# Tuning a minibinder against GDP-perosamine N-acetyltransferase

The target is GDP-perosamine N-acetyltransferase from Escherichia coli O157:H7.

Target sequence: MNLYGIFGAGSYGRETIPILNQQIKQECGSDYALVFVDDVLAGKKVNGFEVLSTNCFLKAPYLKKYFNVAIANDKIRQRVSESILLHGVEPITIKHPNSVVYDHTMIGSGAIISPFVTISTNTHIGRFFHANIYSYVAHDCQIGDYVTFAPGAKCNGYVVIEDNAYIGSGAVIKQGVPNRPLIIGAGAIIGMGAVVTKSVPAGITVCGNPAREMKRSPTSI

Starting minibinder: MPPYRPRLSASMLRVIRKLIAQQMRAGATYEEIHDHVMRVTGYRGEDAERIFKEEYRYVRREERRRR

This is the structural model for those sequences.
């Protein structure tokens, strides 16, 4: 019997666990245990699933353990995932059956692919990627680790999105070209509804249409 | 557009190295360490094999220096 843990028993975890539950039933058809892992809610039940502390999950005497991290904050997701990886627990990708992933595309371990997501051909995606409902990644993209697509985020072709970047709800990233992709730098934040027409430097927040760097608030003097 | 290559962040290199060191100290063989790291990290393909060999050699040297 295998143990499957969803880290985070909040709203994203509650949306994600039924997807994983159905996925395991369809792929394996064998006995399994599926729990939340959340140190604040440990000992409770959430939507009918037991909630374990992290320590209880790690010590539980199962033959194999699998996990995913249903936490949208990339830094928290990274800290949690790296800790659990060090204990030798295998990450599992969660993919809703109403999502579409084209041939010739690779997605790293620990992804959450929500309903009505499309990931097109010749695209490579790193680990612990979140694609929330109605978002898409077009052809010939390269996406790093711990990238987050909020609902309806739209990444057009020939785009590079580096590690830990956040693509806000309903944002649109313009198509690059084969020999000069549009680059969203590491840790960049694309604001909700932004229309990104140019590369964004690492760590920079942009918003608006066309998207531009958010400036410091003007001094009240 | 150049062929995709796995991106190795400093944090991910740290995870891989720690996993290798843990298994070496436990007396695991090269192949046991390889299978453990690939299963846990989810890396696959020729680039993953090259990266593992490089990181294994690095950790082996570091473990010898600790003695």
């Amino acid at each position: 019997m295998n143990l499957y843990g969803i880290f985070g028993a909040g709203s994203y975890g509650r949306e994600t666990i039924p997807i994983l539950n159905q996925q395991i039933k369809q792929e394996c058809g064998s006995d399994y245990a599926l729990v939340f892992v959340d140190d604040v809610l440990a000992g409770k039940k959430v939507n009918g699933f037991e909630v374990l502390s992290t320590n209880c999950f790690l010590k539980a005497p199962y033959l194999k353990k699998y996990f995913n991290v249903a936490i949208a904050n990339d830094k928290i997701r990274q800290r949690v995932s790296e800790s659990i990886l060090l204990h030798g627990v295998e990450p599992i990708t969660i993919k809703h059956p109403n999502s579409v992933v084209y041939d010739h595309t690779m997605i790293g371990s620990g992804a959450i692919i929500s309903p009505f997501v499309t990931i097109s051909t010749n695209t490579h995606i790193g680990r612990f990627f979140h694609a929330n409902i109605y978002s898409y990644v077009a052809h010939d993209c390269q996406i790093g680790d711990y990238v987050t697509f909020a609902p309806g985020a739209k990444c057009n072709g020939y785009v590079v999105i580096e590690d830990n970047a956040y693509i806000g709800s309903g944002a649109v990233i313009k198509q690059g070209v084969p020999n000069r992709p549009l680059i969203i730098g590491a840790g960049a934040i694309i604001g909700m509804g932004a229309v990104v027409t140019k590369s964004v430097p690492a760590g920079i927040t942009v918003c608006g249409n066309p998207a531009r760097e958010m400036k410091r608030s003007p001094t009240s003097i | 557009m150049p062929p995709y290559r796995p991106r190795l962040s400093a944090s991910m290199l740290r995870v891989i190295r720690k996993l290798i060191a843990q298994q070496m100290r436990a007396g695991a063989t090269y192949e046991e360490i390889h299978d453990h790291v690939m299963r846990v990290t989810g890396y696959r393909g020729e680039d993953a094999e090259r990266i593992f060999k490089e990181e294994y050699r690095y950790v082996r040297r570091e473990e010898r220096r600790r003695r």

All structures and outcomes here are computed predictions, and none has been checked by experiment.

1. The first variant makes H36->Y in helix 2 of the binder. The starting design has no reliable placement on the target, so H36 has no contacts to report. The variant ranks about the same and is set aside. Its placement is also uncertain, so a larger aromatic ring here seems insufficient to settle the binder.

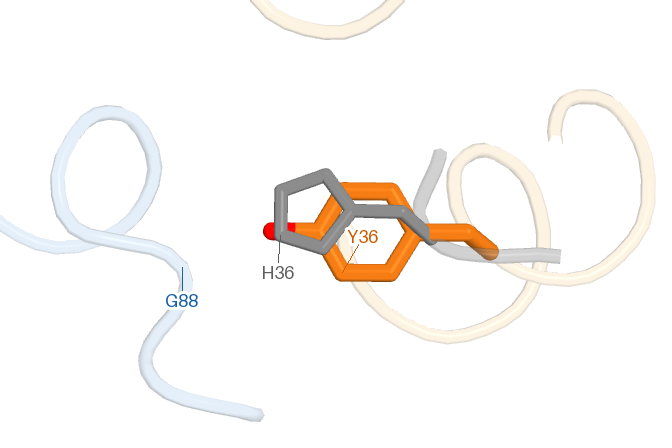
H36->Y beside target G88, with the old side chain in gray, the new one in orange and the target in blue. Each close-up shows one of several predicted models, with close polar atoms joined by dashes; some don't hold up in repeat predictions, and the text doesn't count them.

2. M12->Q and R14->N put neutral amides in helix 1, replacing residues with no established partners. Predicted affinity is essentially unchanged, and the start remains the running best. The binder still lacks a dependable pose, leaving no contacts to interpret.

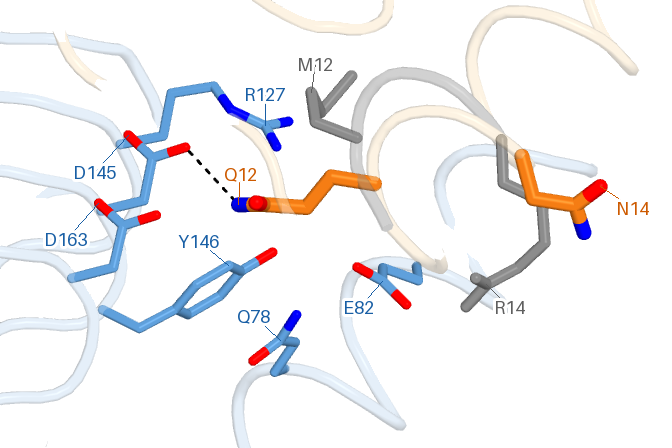
M12->Q and R14->N with target Q78, E82, R127, D145, Y146 and D163.

3. Q22->M trades a polar side chain in helix 1, again without defined contacts, for a hydrophobic one. The ranking hardly moves, and the mutation is dropped. The added hydrophobic surface does not give the binder a clear place to dock.

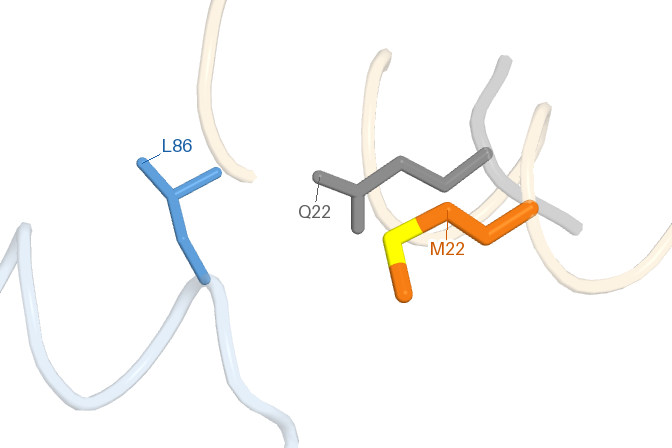
Q22->M with target L86.

4. R7->W in the N-terminal loop comes with M12->E in helix 1; neither original residue has a known partner. This variant is a poorer predicted binder than the start. The pair makes the binder less positive, but with both poses uncertain, contacts cannot explain the loss.

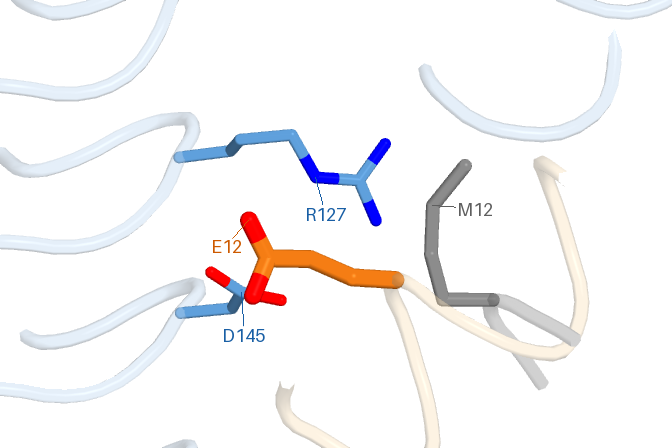
M12->E with target R127 and D145.

5. K18->Q in helix 1 and E49->A in helix 3 each remove a charge from a residue with no assignable contacts. The variant ranks better and becomes the running best. The binder now takes a defined pose, with Q18 against target L86 and A49 making no lasting contact. A neutral amide may suit the neighborhood of a leucine, but the gain could come from either mutation or both.

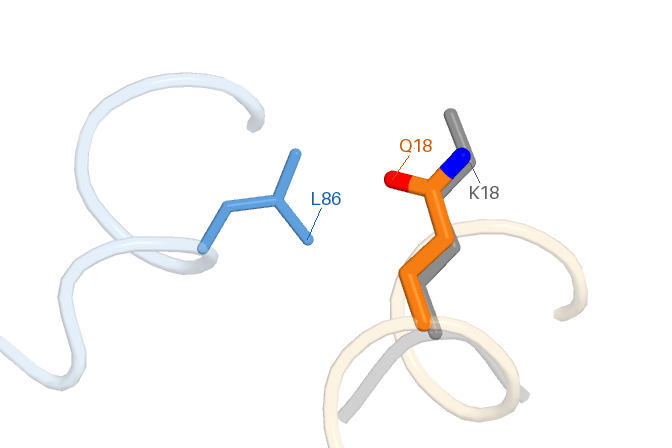
K18->Q with target L86.

6. Next come L8->D and M12->A. In the running best, loop residue L8 grazes target R127, while M12 rests on target L85. Predicted binding stays about level, so neither mutation is kept. D8 has no steady partner and A12 only brushes target R127. Elsewhere, binder M1 gains contact with target D140 and C141, and binder R7 forms a salt bridge with target D163. These gains may offset the lost packing, or the two hydrophobic side chains may contribute little.

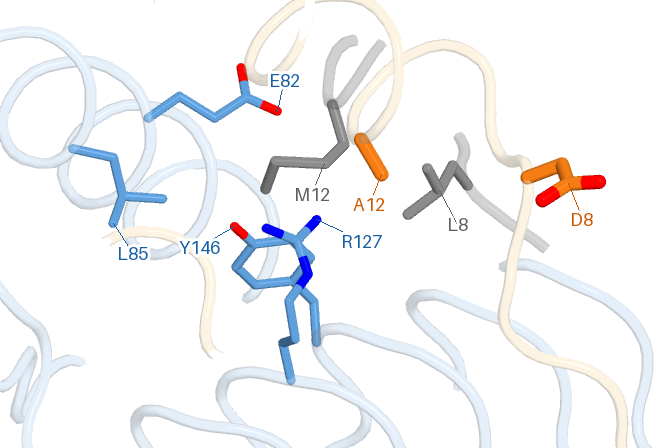
L8->D and M12->A with target E82, L85, R127 and Y146.

7. Y4->H changes a tyrosine in the binder's N-terminal loop that lies against target H124 and Q142. The mutation is predicted to weaken binding and is discarded. With histidine, the binder can no longer be placed reliably. The smaller, more polar ring probably fails to cover this patch as tyrosine does.

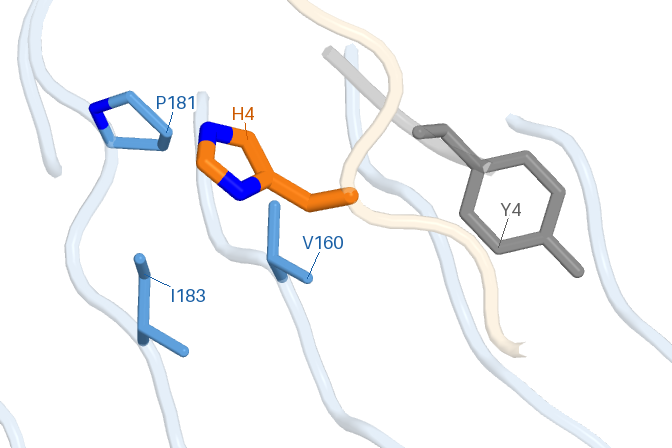
Y4->H with target V160, P181 and I183, the old binder superimposed on the new pose.

8. V40->T swaps a methyl group for a hydroxyl in helix 2, where the valine sits against target L85 and G88. Predicted affinity is lower, so valine stays. The pose again becomes uncertain. Because the two side chains have nearly the same shape, polarity is the likely cause: burying a hydroxyl against a leucine costs it hydrogen bonds with water.

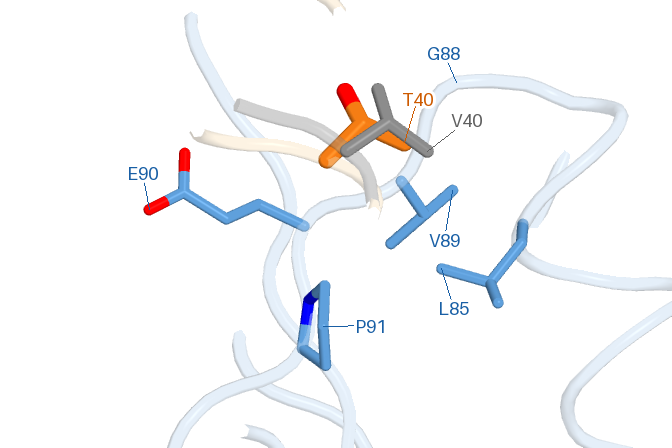
V40->T with target L85, G88, V89, E90 and P91.

9. P6->L is paired with a second try of H36->Y. Loop residue P6 has no consistent target contact, and H36 just reaches target G88. The result is a far better predicted binder and the new running best. L6 still has no steady partner and Y36 only skims G88, but binder Y43 gains a hydrogen bond to target R127. The benefit may be indirect, through a freer loop or a shift in how helix 2 sits. H36->Y alone made no difference in variant 1, but that was on a design without a settled pose, so neither mutation can take sole credit.

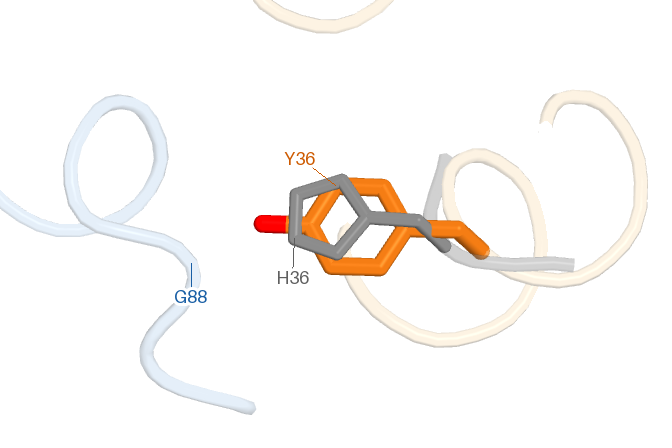
H36->Y with target G88.

10. M1->V and V15->W alter separate parts of the interface. Binder M1 nestles among target D140, Q142, Y158 and P181, and its backbone hydrogen-bonds to that of target P178. V15, in helix 1, meets target E82 and L86. The variant ranks far worse and is rejected. No trustworthy pose remains. The short, branched valine may lack methionine's reach, and tryptophan may be too bulky between the binder and target helices, though the two effects cannot be separated.

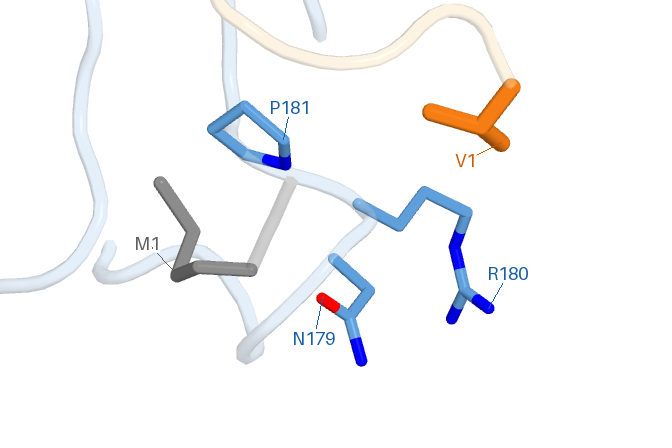
M1->V with target N179, R180 and P181, the old binder superimposed on the new pose.

11. M38->F replaces a helix 2 residue that makes no persistent contact with the target. Expected affinity is much the same, and the running best stands. F38 does not engage the target either. Binder Q22 loses its hydrogen bond to the backbone of target L86, while binder R39 loses both its packing with target E90 and its closeness to the positive target K64. Relief of that repulsion may balance the lost contacts.

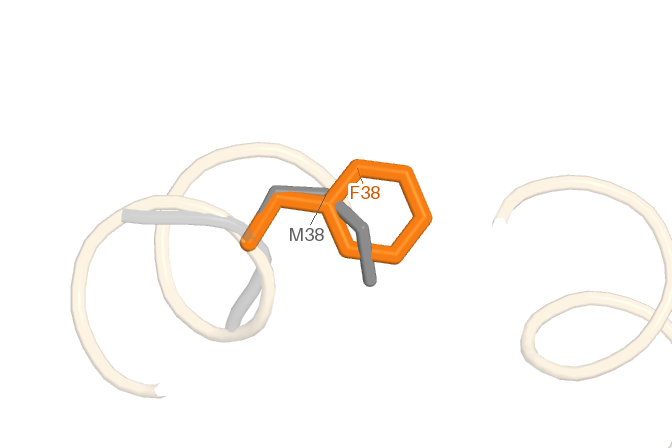
M38->F, with no target residue near enough to draw.

12. Q18->K restores the original lysine where glutamine leans on target L86, and K53->R changes a helix 3 residue with no steady partner. The pair ranks about level with the running best and is not adopted. K18 also lies on L86, and R53 finds no lasting contact. The hydrogen bonds from binder S11 to target Q78 and from binder Q22 to target L86 disappear, as does the packing of binder M12 on target R127. Glutamine at 18 therefore looks dispensable in this background, a reason not to assume that it drove variant 5.

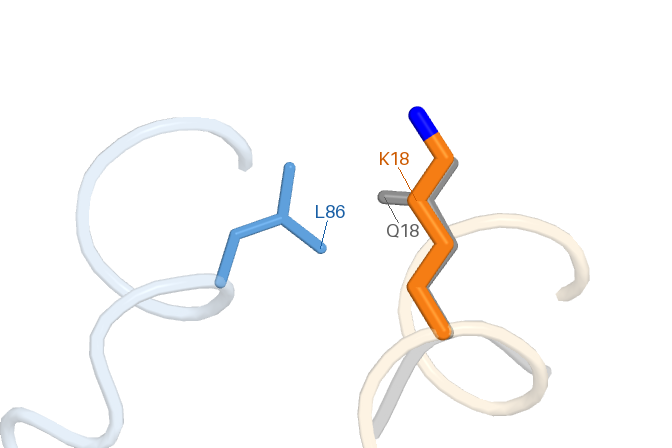
Q18->K with target L86.

13. A10->P places a proline early in helix 1, where alanine has no regular contact with the target. Predicted affinity is slightly higher, and this becomes the running best. P10 has no steady partner either, so contacts do not explain the small gain. Proline often fits the first turn of a helix and may stiffen the backbone there.

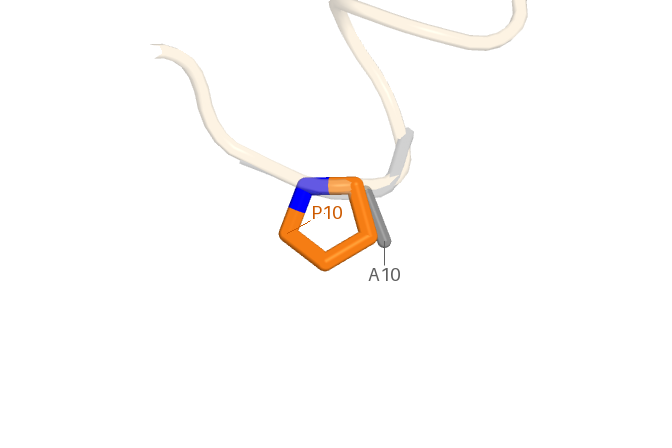
A10->P, with no target residue near enough to draw.

14. Y4->T puts a small polar side chain in place of the ring that rests against target H124 and Q142. This variant is expected to be a far weaker binder, and tyrosine is retained. T4 forms hydrogen bonds with target Q142, including through the backbone. Binder M1 gains contact with target C141 and V160, and binder S9 hydrogen-bonds to target E82. However, the binder loses M1's backbone bond to target P178, P2's packing on target P181 and S11's bond to target Q78. Together with variant 7, this suggests that tyrosine's broad ring positions the N-terminal loop in a way that new hydrogen bonds do not replace.

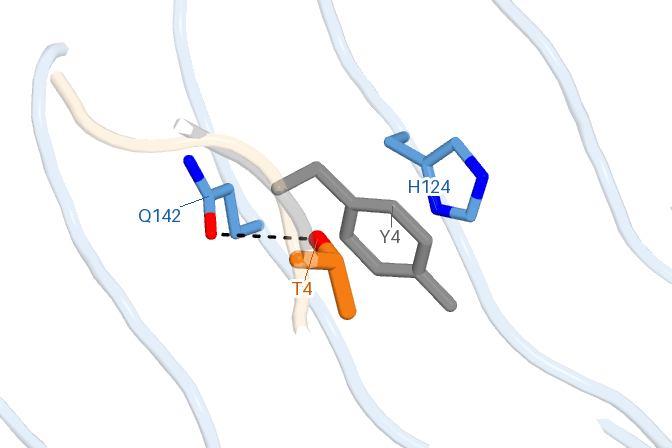
Y4->T with target H124 and Q142.

15. Q18->A shortens the side chain on target L86, while V40->I enlarges the one on target L85 and G88. There is little change in predicted binding, so neither is carried forward. A18 only grazes L86, and I40 keeps valine's partners while reaching target E90. Binder V15 shifts from target L86 to L85, and the contacts of binder Y4 with target Q142 and binder S11 with target Q78 are lost. Unlike threonine, isoleucine keeps position 40 nonpolar, which may be why it is tolerated, although the two mutations could be offsetting each other.

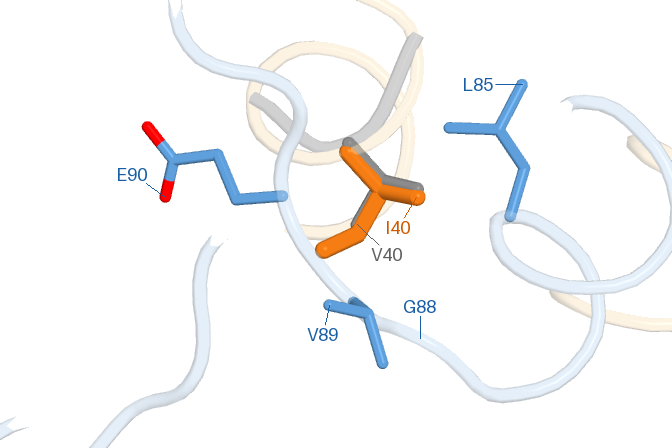
V40->I with target L85, G88, V89 and E90.

The best design overall is variant 13, carrying P6->L, A10->P, K18->Q, H36->Y and E49->A. It ranks far better than the start, and its interface is predicted with moderate confidence.

Final sequence: MPPYRLRLSPSMLRVIRQLIAQQMRAGATYEEIHDYVMRVTGYRGEDAARIFKEEYRYVRREERRRR

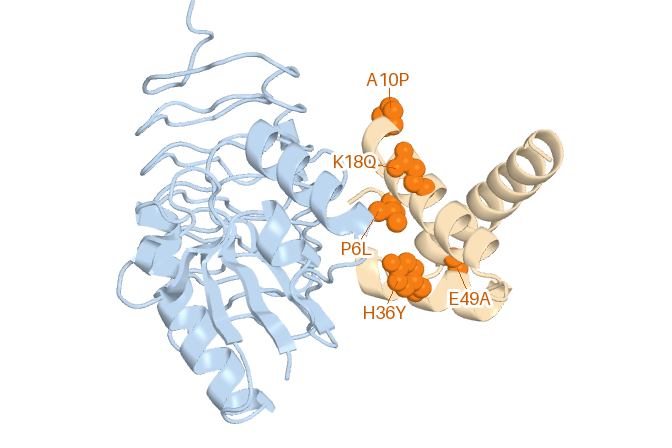
The final complex, with the target in pale blue, the binder in pale orange and the side chains that differ from the start as orange spheres.

For this target, the predictions favor a binder that combines a well-seated N-terminal loop with nonpolar packing around target L85 and L86. In the loop, the clearest preference is for a large aromatic residue at position 4, with tyrosine against target H124 and Q142. A long, flexible M1 reaching target D140, Y158 and P181 also appears useful, as does a compact V15 by target E82 and L86, though these two were only changed together. Binder position 40 favors a branched hydrophobic residue, valine or perhaps isoleucine, and binder L19 adds cover over target L86.

Polar contacts surround this packing in the model: binder S11 with target Q78 and E82, binder Q22 with the backbone of target L86, binder R39 with target E90, and binder T41 and Y43 with target R127. Some of these come and go with little predicted effect, and binder positions 8, 12, 18 and 38 appear tolerant of change. The predictions argue against shrinking Y4, making position 40 polar, or shortening M1 while enlarging V15. They favor keeping those anchors and exploring positions at the edge of the interface or outside it, where the retained mutations lie.